Biochemist: Which surface of the target, a prebacteriocin from Lactobacillaceae, does this antibody Fv cover?

Target: MINHGAVKQLLDQLSQAYGDPEVKQSAAAQKMIFASAQELEKSQDCDLVATKLCKEMVLSYWFHQNNFPKALIVLHHQIKSRAIKYDAMAITSMMLTSWF

Starting Fv: VH: EVKLHQSGAELVNPGASVKISCKAPGYSIAFFYMEWVKQRPGHGLEWIGEILLGSGRTNYNEKFKDKATFTADTSSNTAYMQLSSLTSDDSAVYYCAKSFQFYWGQGTTVTVSS VL: DIELTQSPSSMYASLGERVTITCKASQDVEDEVNWFQQKPGKSPKTLIYHASNLMDGVPSRFSGSGSGQDYSLIISSLEFEDMGIYYCLQDYDLHPTFGGGTKLELK

This is the structural model for those sequences.
Amino acid sequence: MINHGAVKQLLDQLSQAYGDPEVKQSAAAQKMIFASAQELEKSQDCDLVATKLCKEMVLSYWFHQNNFPKALIVLHHQIKSRAIKYDAMAITSMMLTSWF
Amino acid sequence: EVKLHQSGAELVNPGASVKISCKAPGYSIAFFYMEWVKQRPGHGLEWIGEILLGSGRTNYNEKFKDKATFTADTSSNTAYMQLSSLTSDDSAVYYCAKSFQFYWGQGTTVTVSS
Amino acid sequence: DIELTQSPSSMYASLGERVTITCKASQDVEDEVNWFQQKPGKSPKTLIYHASNLMDGVPSRFSGSGSGQDYSLIISSLEFEDMGIYYCLQDYDLHPTFGGGTKLELK
């Protein structure tokens, strides 16, 4: 079931992160968020987009620990419940969002 | 915290068109729906439709599909609504609002002379 | 379209009184309900989003509750500045709709 209000909420969260000064200084962070917004518009699937984005943010954090934008940490906290819910139904043995 | 700024009041002749602007704060790019709402005295609030800044995707209330046309300038975070073939029924206050939480603009009064 | 039936359409209340305004949707809207206050000559102001979340700067005497089809806006102790018209909105489907409004007047 597609909840249009949830799509609008996730778009607002992505927009806030995209506008963050630290994110603007990171081409990788900008690309990650912009691609997520594009995918959300196309699929309208908040849980899937949140799951993919959380995975990418964890990988980015692992490779860029000293320069990881704080706004991405905030974004991860805002959306991780959607990712945990989705992954718990599909991949219960993986702790994708436990790194914080 | 978003402050939306709408263009000023319009006094227009029947049959004319008007274009209302709604500017969000000066972020370089934003991914949100701009909602458009009509209010006439005694008629409450009516949703006209929405446009996604960033892509230009639109969603119209069928009642207004032939009346309103949405456009956007994503580089300036400005949405536009053009109202065409104006009649006295189009005299109203028009609001923009930023989705999800509905941060409202100040309103634009359109008066169609009789 | 999802219909929102807002009750009452108007009411009088005394300062300090607990006020409850209800909004009933024609189907489950999964907490995608916002509450707005509008004072004469002003644009609407969002009080509550997603059924129960208070907007920043809104006094704590305001609260929202409900689920499914039934939602309420509650003012725990009415103040003079709370006079105005209150609207609910559902933003669940592709066609957001407003309740008819509740005019709140001082008794």

Structural biologist: It covers the N-terminal tail and a helical face bearing K8, L11, Y18, F34 and E41. Numbering runs sequentially along each chain; antibody residues carry VH or VL, and unprefixed residues are the target's. All structures and binding changes here are computed, and none is confirmed by measurement.

Biochemist: With the best design so far as each variant's parent, what do VH S99→R, VL Y92→S and VL P96→Q do together?

Structural biologist: VH S99 rests against K8, which VL P96 grazes; VL Y92 contacts M1, N3 and the H4 backbone. The predicted effect is strongly negative. No reliable pose emerges, so contacts cannot explain it, though arginine beside K8 could be repulsive.

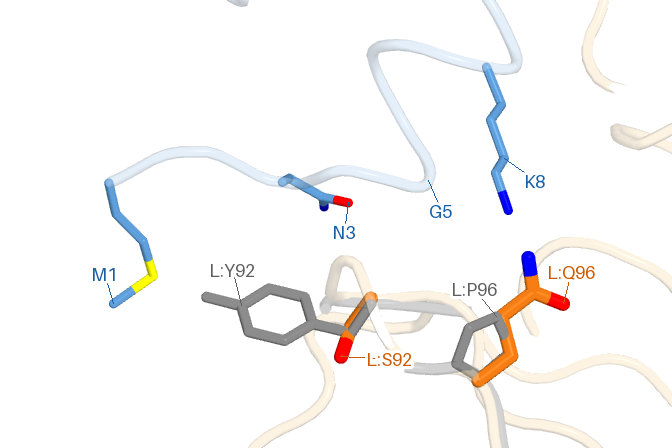
VL Y92→S and VL P96→Q overlaid on the parent's pose near M1, N3, G5 and K8, with old side chains gray, new ones orange and target residues blue. Dashes in these pictures mark polar contacts in a single prediction; only those that persist from model to model count as bonds in the text.

Biochemist: What about VL L94→G?

Structural biologist: The leucine lies against H4. The edit is predicted to be neutral, so the parent stays. Glycine hardly reaches H4, and VH Y33 and VH E50 lose their contacts there, suggesting some slack around this histidine.

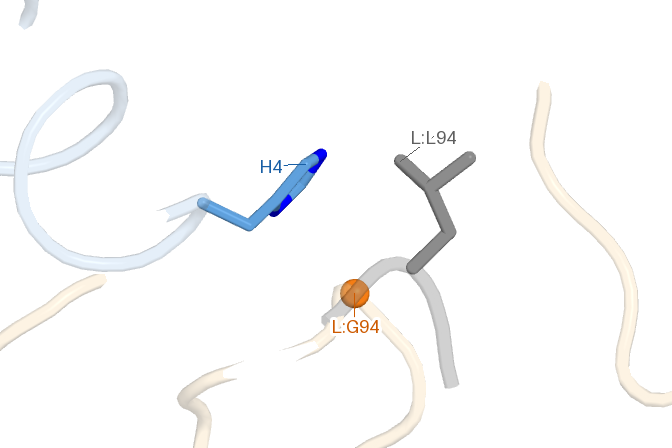
VL L94→G beside H4.

Biochemist: And VL E32→N?

Structural biologist: The glutamate hydrogen-bonds to N3 and touches G5. This variant is predicted to bind better and becomes the parent. Asparagine keeps only the G5 contact, while VL Y92 gains a backbone hydrogen bond to G5 and VH F100 reaches D12. A shorter, uncharged side chain may let the helix's start settle closer.

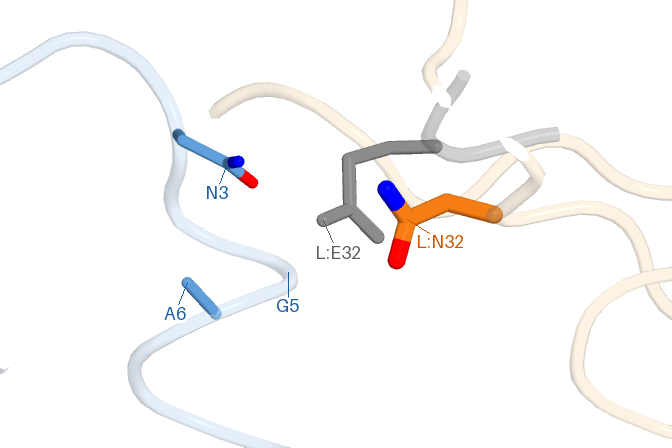
VL E32→N with N3, G5 and A6.

Biochemist: How does VH I29→T fare with VH F100→P?

Structural biologist: VH I29 contacts Y18 and F34; VH F100 lies across K8, Q9 and D12. The modelled interface is about as good as before, and neither edit is kept. Threonine trades F34 for a hydrogen bond to S15, and proline retains K8 and D12. Gains and losses may cancel.

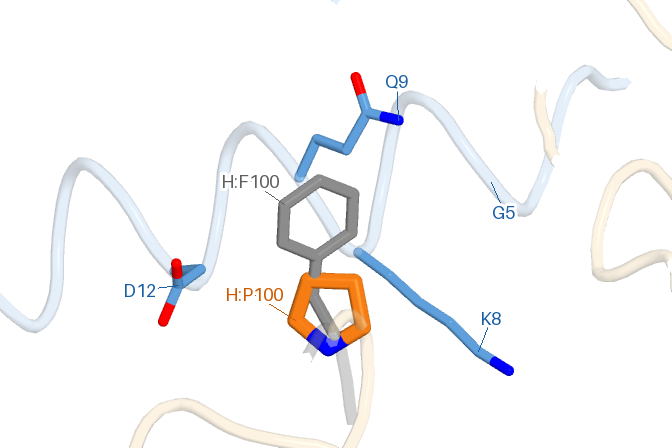
VH F100→P near G5, K8, Q9 and D12.

Biochemist: Suppose we combine VH F31→L, VH Y33→F and VH F100→L?

Structural biologist: In this parent, VH F31 touches F34 and A37, VH Y33 meets H4, K8 and L11, and VH F100 spans K8, Q9 and D12. The variant comes out far behind in the prediction. VH L31 swaps F34 for S15, VH F33 keeps the same partners, and VH L100 loses D12. These modest shifts don't identify a culprit.

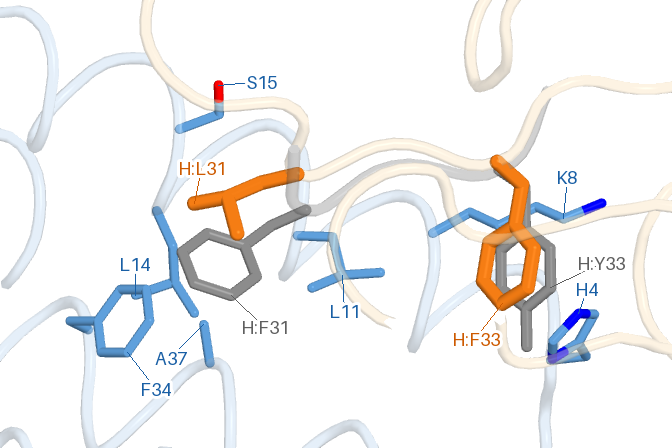
VH F31→L and VH Y33→F among H4, K8, L11, L14, S15, F34 and A37.

Biochemist: What happens with VH G54→F and VL P96→E?

Structural biologist: The glycine has no lasting contact, and the proline only skims K8. The modelled interface improves, and both edits are carried forward. VH F54 covers A37, Q38 and E41, while VL E96 forms a salt bridge with K8. Burying more surface and pairing charges are both plausible gains, but their shares are unknown.

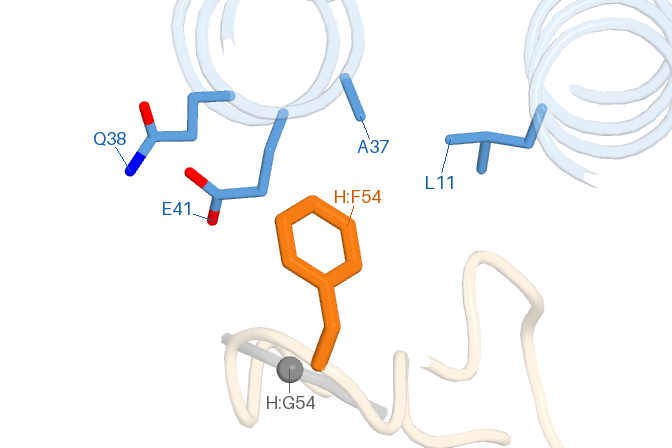
VH G54→F near L11, A37, Q38 and E41.

Biochemist: And VH S99→Q with VL N32→Q?

Structural biologist: VH S99 sits against K8; VL N32 now hydrogen-bonds to N3 and touches G5. The pair is predicted to be deleterious. VH Q99 bonds to the K8 backbone, but VL Q32 loses the N3 hydrogen bond, and VH R57 its salt bridge with E41. Longer side chains may fit these spots poorly.

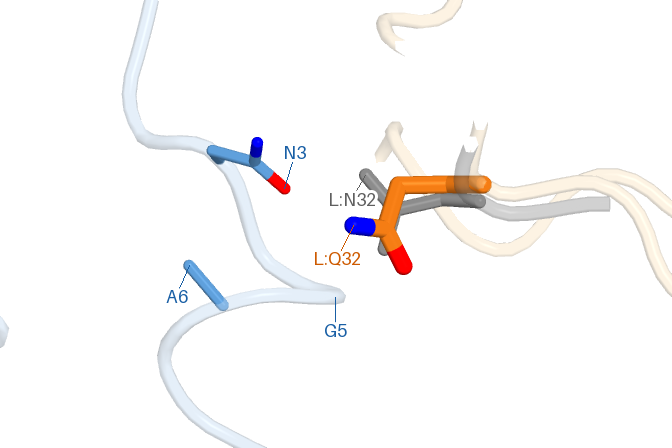
VL N32→Q beside N3, G5 and A6.

Biochemist: What of VL Y92→W, VL D93→N and VL L94→F?

Structural biologist: The tyrosine contacts N3 and the H4 backbone, the aspartate brushes H4, and the leucine leans on it. This variant is predicted to bind worse. The new rings reach M1 and I2, but VL D91 loses its salt bridge with K8. Extra bulk perhaps displaces the loop.

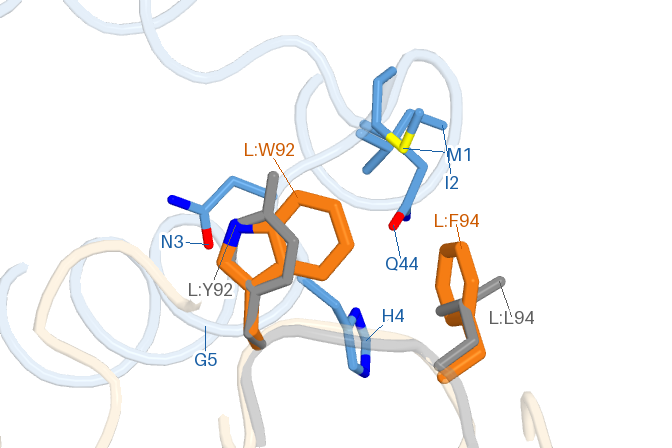
VL Y92→W and VL L94→F near M1, I2, N3, H4, G5 and Q44.

Biochemist: What if VH F31→L and VH Y33→F are the only edits?

Structural biologist: VH F31 now contacts S15, Y18, F34 and A37; VH Y33 meets H4, K8 and L11. The predicted effect is neutral, leaving the parent in place. Both replacements keep those partners, and leucine adds L14. That casts suspicion on VH F100→L in the earlier combination, although the parent differed.

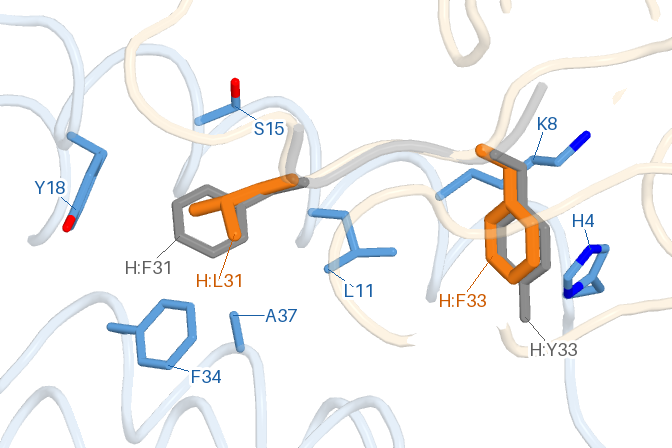
VH F31→L and VH Y33→F with H4, K8, L11, S15, Y18, F34 and A37.

Biochemist: How about VH S99→R with VL D93→E?

Structural biologist: The serine adjoins K8, and the aspartate scarcely meets H4. The modelled interface deteriorates sharply. VL E93 remains peripheral, but VH R99 puts positive charge beside K8, and VH Y33 and VH E50 lose H4. Repulsion is the likely cause, fitting both variants containing this arginine.

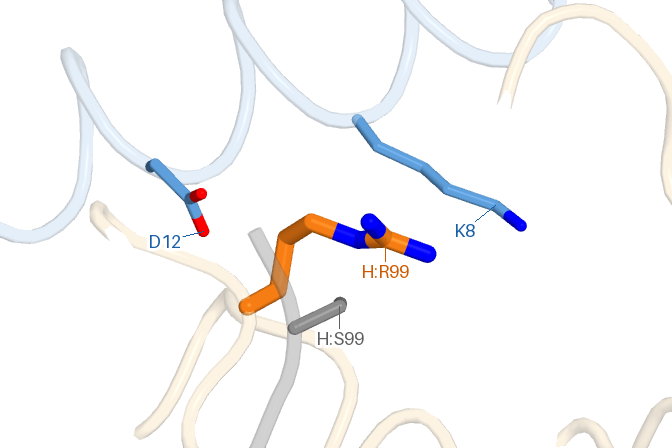
VH S99→R near K8 and D12.

Biochemist: And VH S28→D, VH F102→M and VL D93→S?

Structural biologist: The original residues only graze Y18, K8 and H4, respectively. The variant comes out level in the prediction and is set aside. VH D28 gains a salt bridge with K24, VH M102 has no stable contact, and VL S93 stays marginal. VL D91 loses its bridge to K8, possibly offsetting the gain.

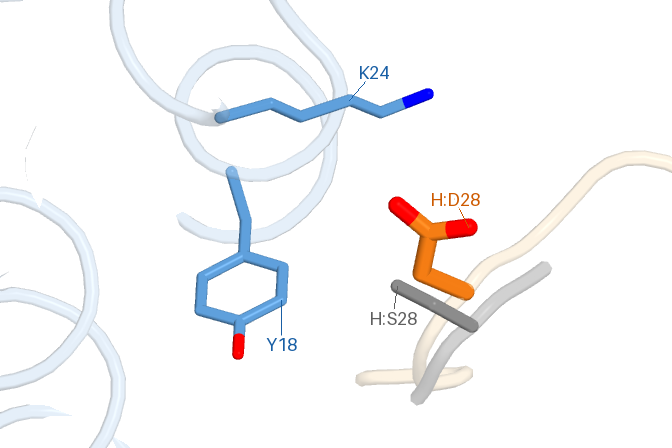
VH S28→D with Y18 and K24.

Biochemist: What do VH Y33→F, VH S55→N and VH K98→R give?

Structural biologist: The tyrosine touches H4, K8 and L11, the serine touches E41, and the lysine pairs with D12. The predicted effect is negative. All those partners remain, and VH N55 adds a hydrogen bond to E41. VH R57 loses Q44, but that also happens in a neutral variant, so the contacts leave this unexplained.

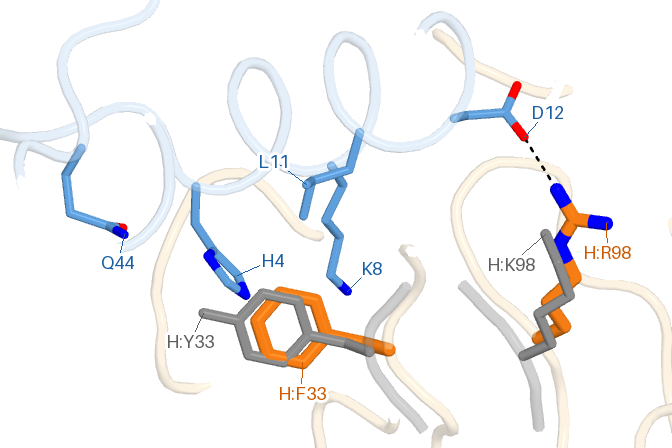
VH Y33→F and VH K98→R near H4, K8, L11, D12 and Q44.

Biochemist: What about VH F31→L with VL N53→T?

Structural biologist: VH F31 rests on S15, Y18, F34 and A37, while VL N53 has no consistent partner. The pair is predicted to be neutral and isn't kept. Threonine stays clear of the target, and leucine again adds L14, suggesting this largely hydrophobic patch doesn't require an aromatic ring.

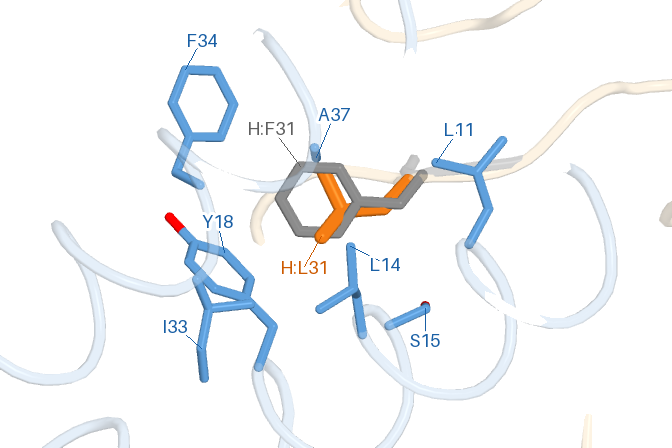
VH F31→L among L11, L14, S15, Y18, I33, F34 and A37.

Biochemist: And VH F31→Y with VH L52→F?

Structural biologist: VH F31 occupies that same patch, and VH L52 lies against E41. The variant comes out behind in the prediction. Both new rings reach L11, but VH Y31 gives up S15 and Y18, and VH F54 leaves A37 and Q38 for F34. The larger residues may crowd their neighbors.

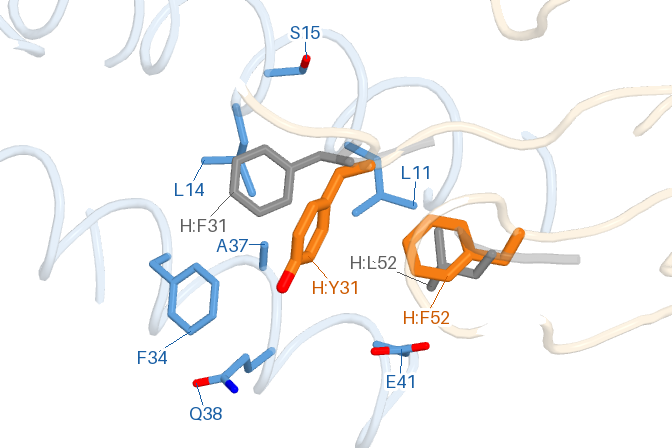
VH F31→Y and VH L52→F near L11, L14, S15, F34, A37, Q38 and E41.

Biochemist: How do VH I29→T, VH F31→L and VL L94→V fare?

Structural biologist: VH I29 touches Y18 and F34, VH F31 touches those plus S15 and A37, and VL L94 meets H4. The combination is predicted to be beneficial and becomes the parent. VH T29 hydrogen-bonds to S15, VH L31 adds L11, VH F54 gains F34, and VL V94 keeps H4. Smaller side chains may fit better together, but no single edit can be credited.

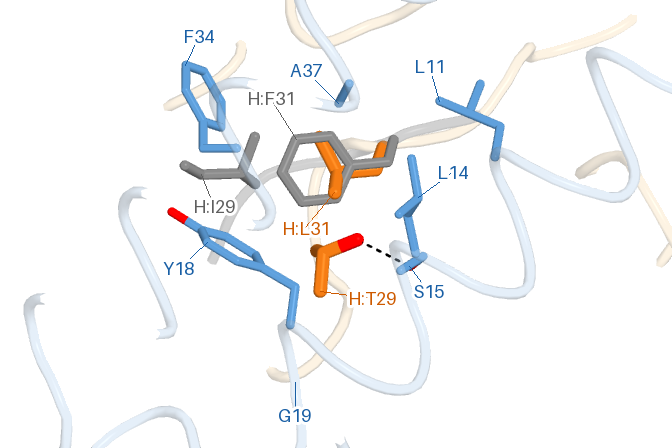
VH F31→L and VH I29→T with L11, L14, S15, Y18, G19, F34 and A37.

Biochemist: And VH Y33→F with VH F100→G?

Structural biologist: VH Y33 contacts H4, K8 and L11; VH F100 covers K8, Q9 and D12. This variant is predicted to bind much worse. VH F33 keeps its partners, but glycine barely reaches the helix, and VH T29 loses its bond to S15. Glycine is the likelier cause. With proline tolerated in one combination and leucine suspect, loop rigidity may matter alongside packing.

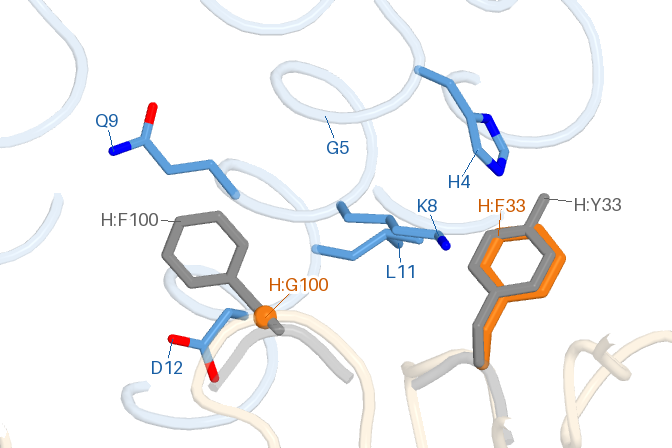
VH Y33→F and VH F100→G near H4, G5, K8, Q9, L11 and D12.

Biochemist: Which design is best overall?

Structural biologist: The one carrying VH I29→T, VH F31→L, VH G54→F, VL E32→N, VL L94→V and VL P96→E. It is predicted to bind far better than the start, with a confidently modelled interface.

Its sequence: VH: EVKLHQSGAELVNPGASVKISCKAPGYSTALFYMEWVKQRPGHGLEWIGEILLFSGRTNYNEKFKDKATFTADTSSNTAYMQLSSLTSDDSAVYYCAKSFQFYWGQGTTVTVSS VL: DIELTQSPSSMYASLGERVTITCKASQDVEDNVNWFQQKPGKSPKTLIYHASNLMDGVPSRFSGSGSGQDYSLIISSLEFEDMGIYYCLQDYDVHETFGGGTKLELK

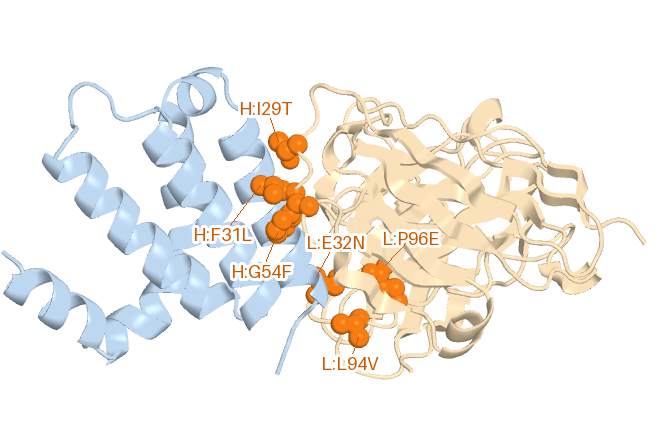
The final complex, with the target pale blue, the binder pale orange and side chains differing from the start as orange spheres.

Biochemist: So what does this target want from a binder?

Structural biologist: The predictions favor acids around K8, supplied by VH E35, VH E50, VL D91 and VL E96, with a small serine at VH 99 and phenylalanine at VH 100. Near the N-terminus, they favor a short amide at VL 32 and backbone hydrogen bonds from VL D91 and VL Y92, while VH Y33 and VH E50 hold H4.

Across the helical face, the favored combination is threonine at VH 29 bonding to S15, leucine at VH 31 between L11, Y18 and F34, and phenylalanine at VH 54 over A37 and Q38, with VH R57 pairing with E41.

They argue against positive charge beside K8, leucine or glycine at VH 100, and extra bulk at VH 31 and VH 52 or VL 92 and VL 94, though each warning rests on combined edits.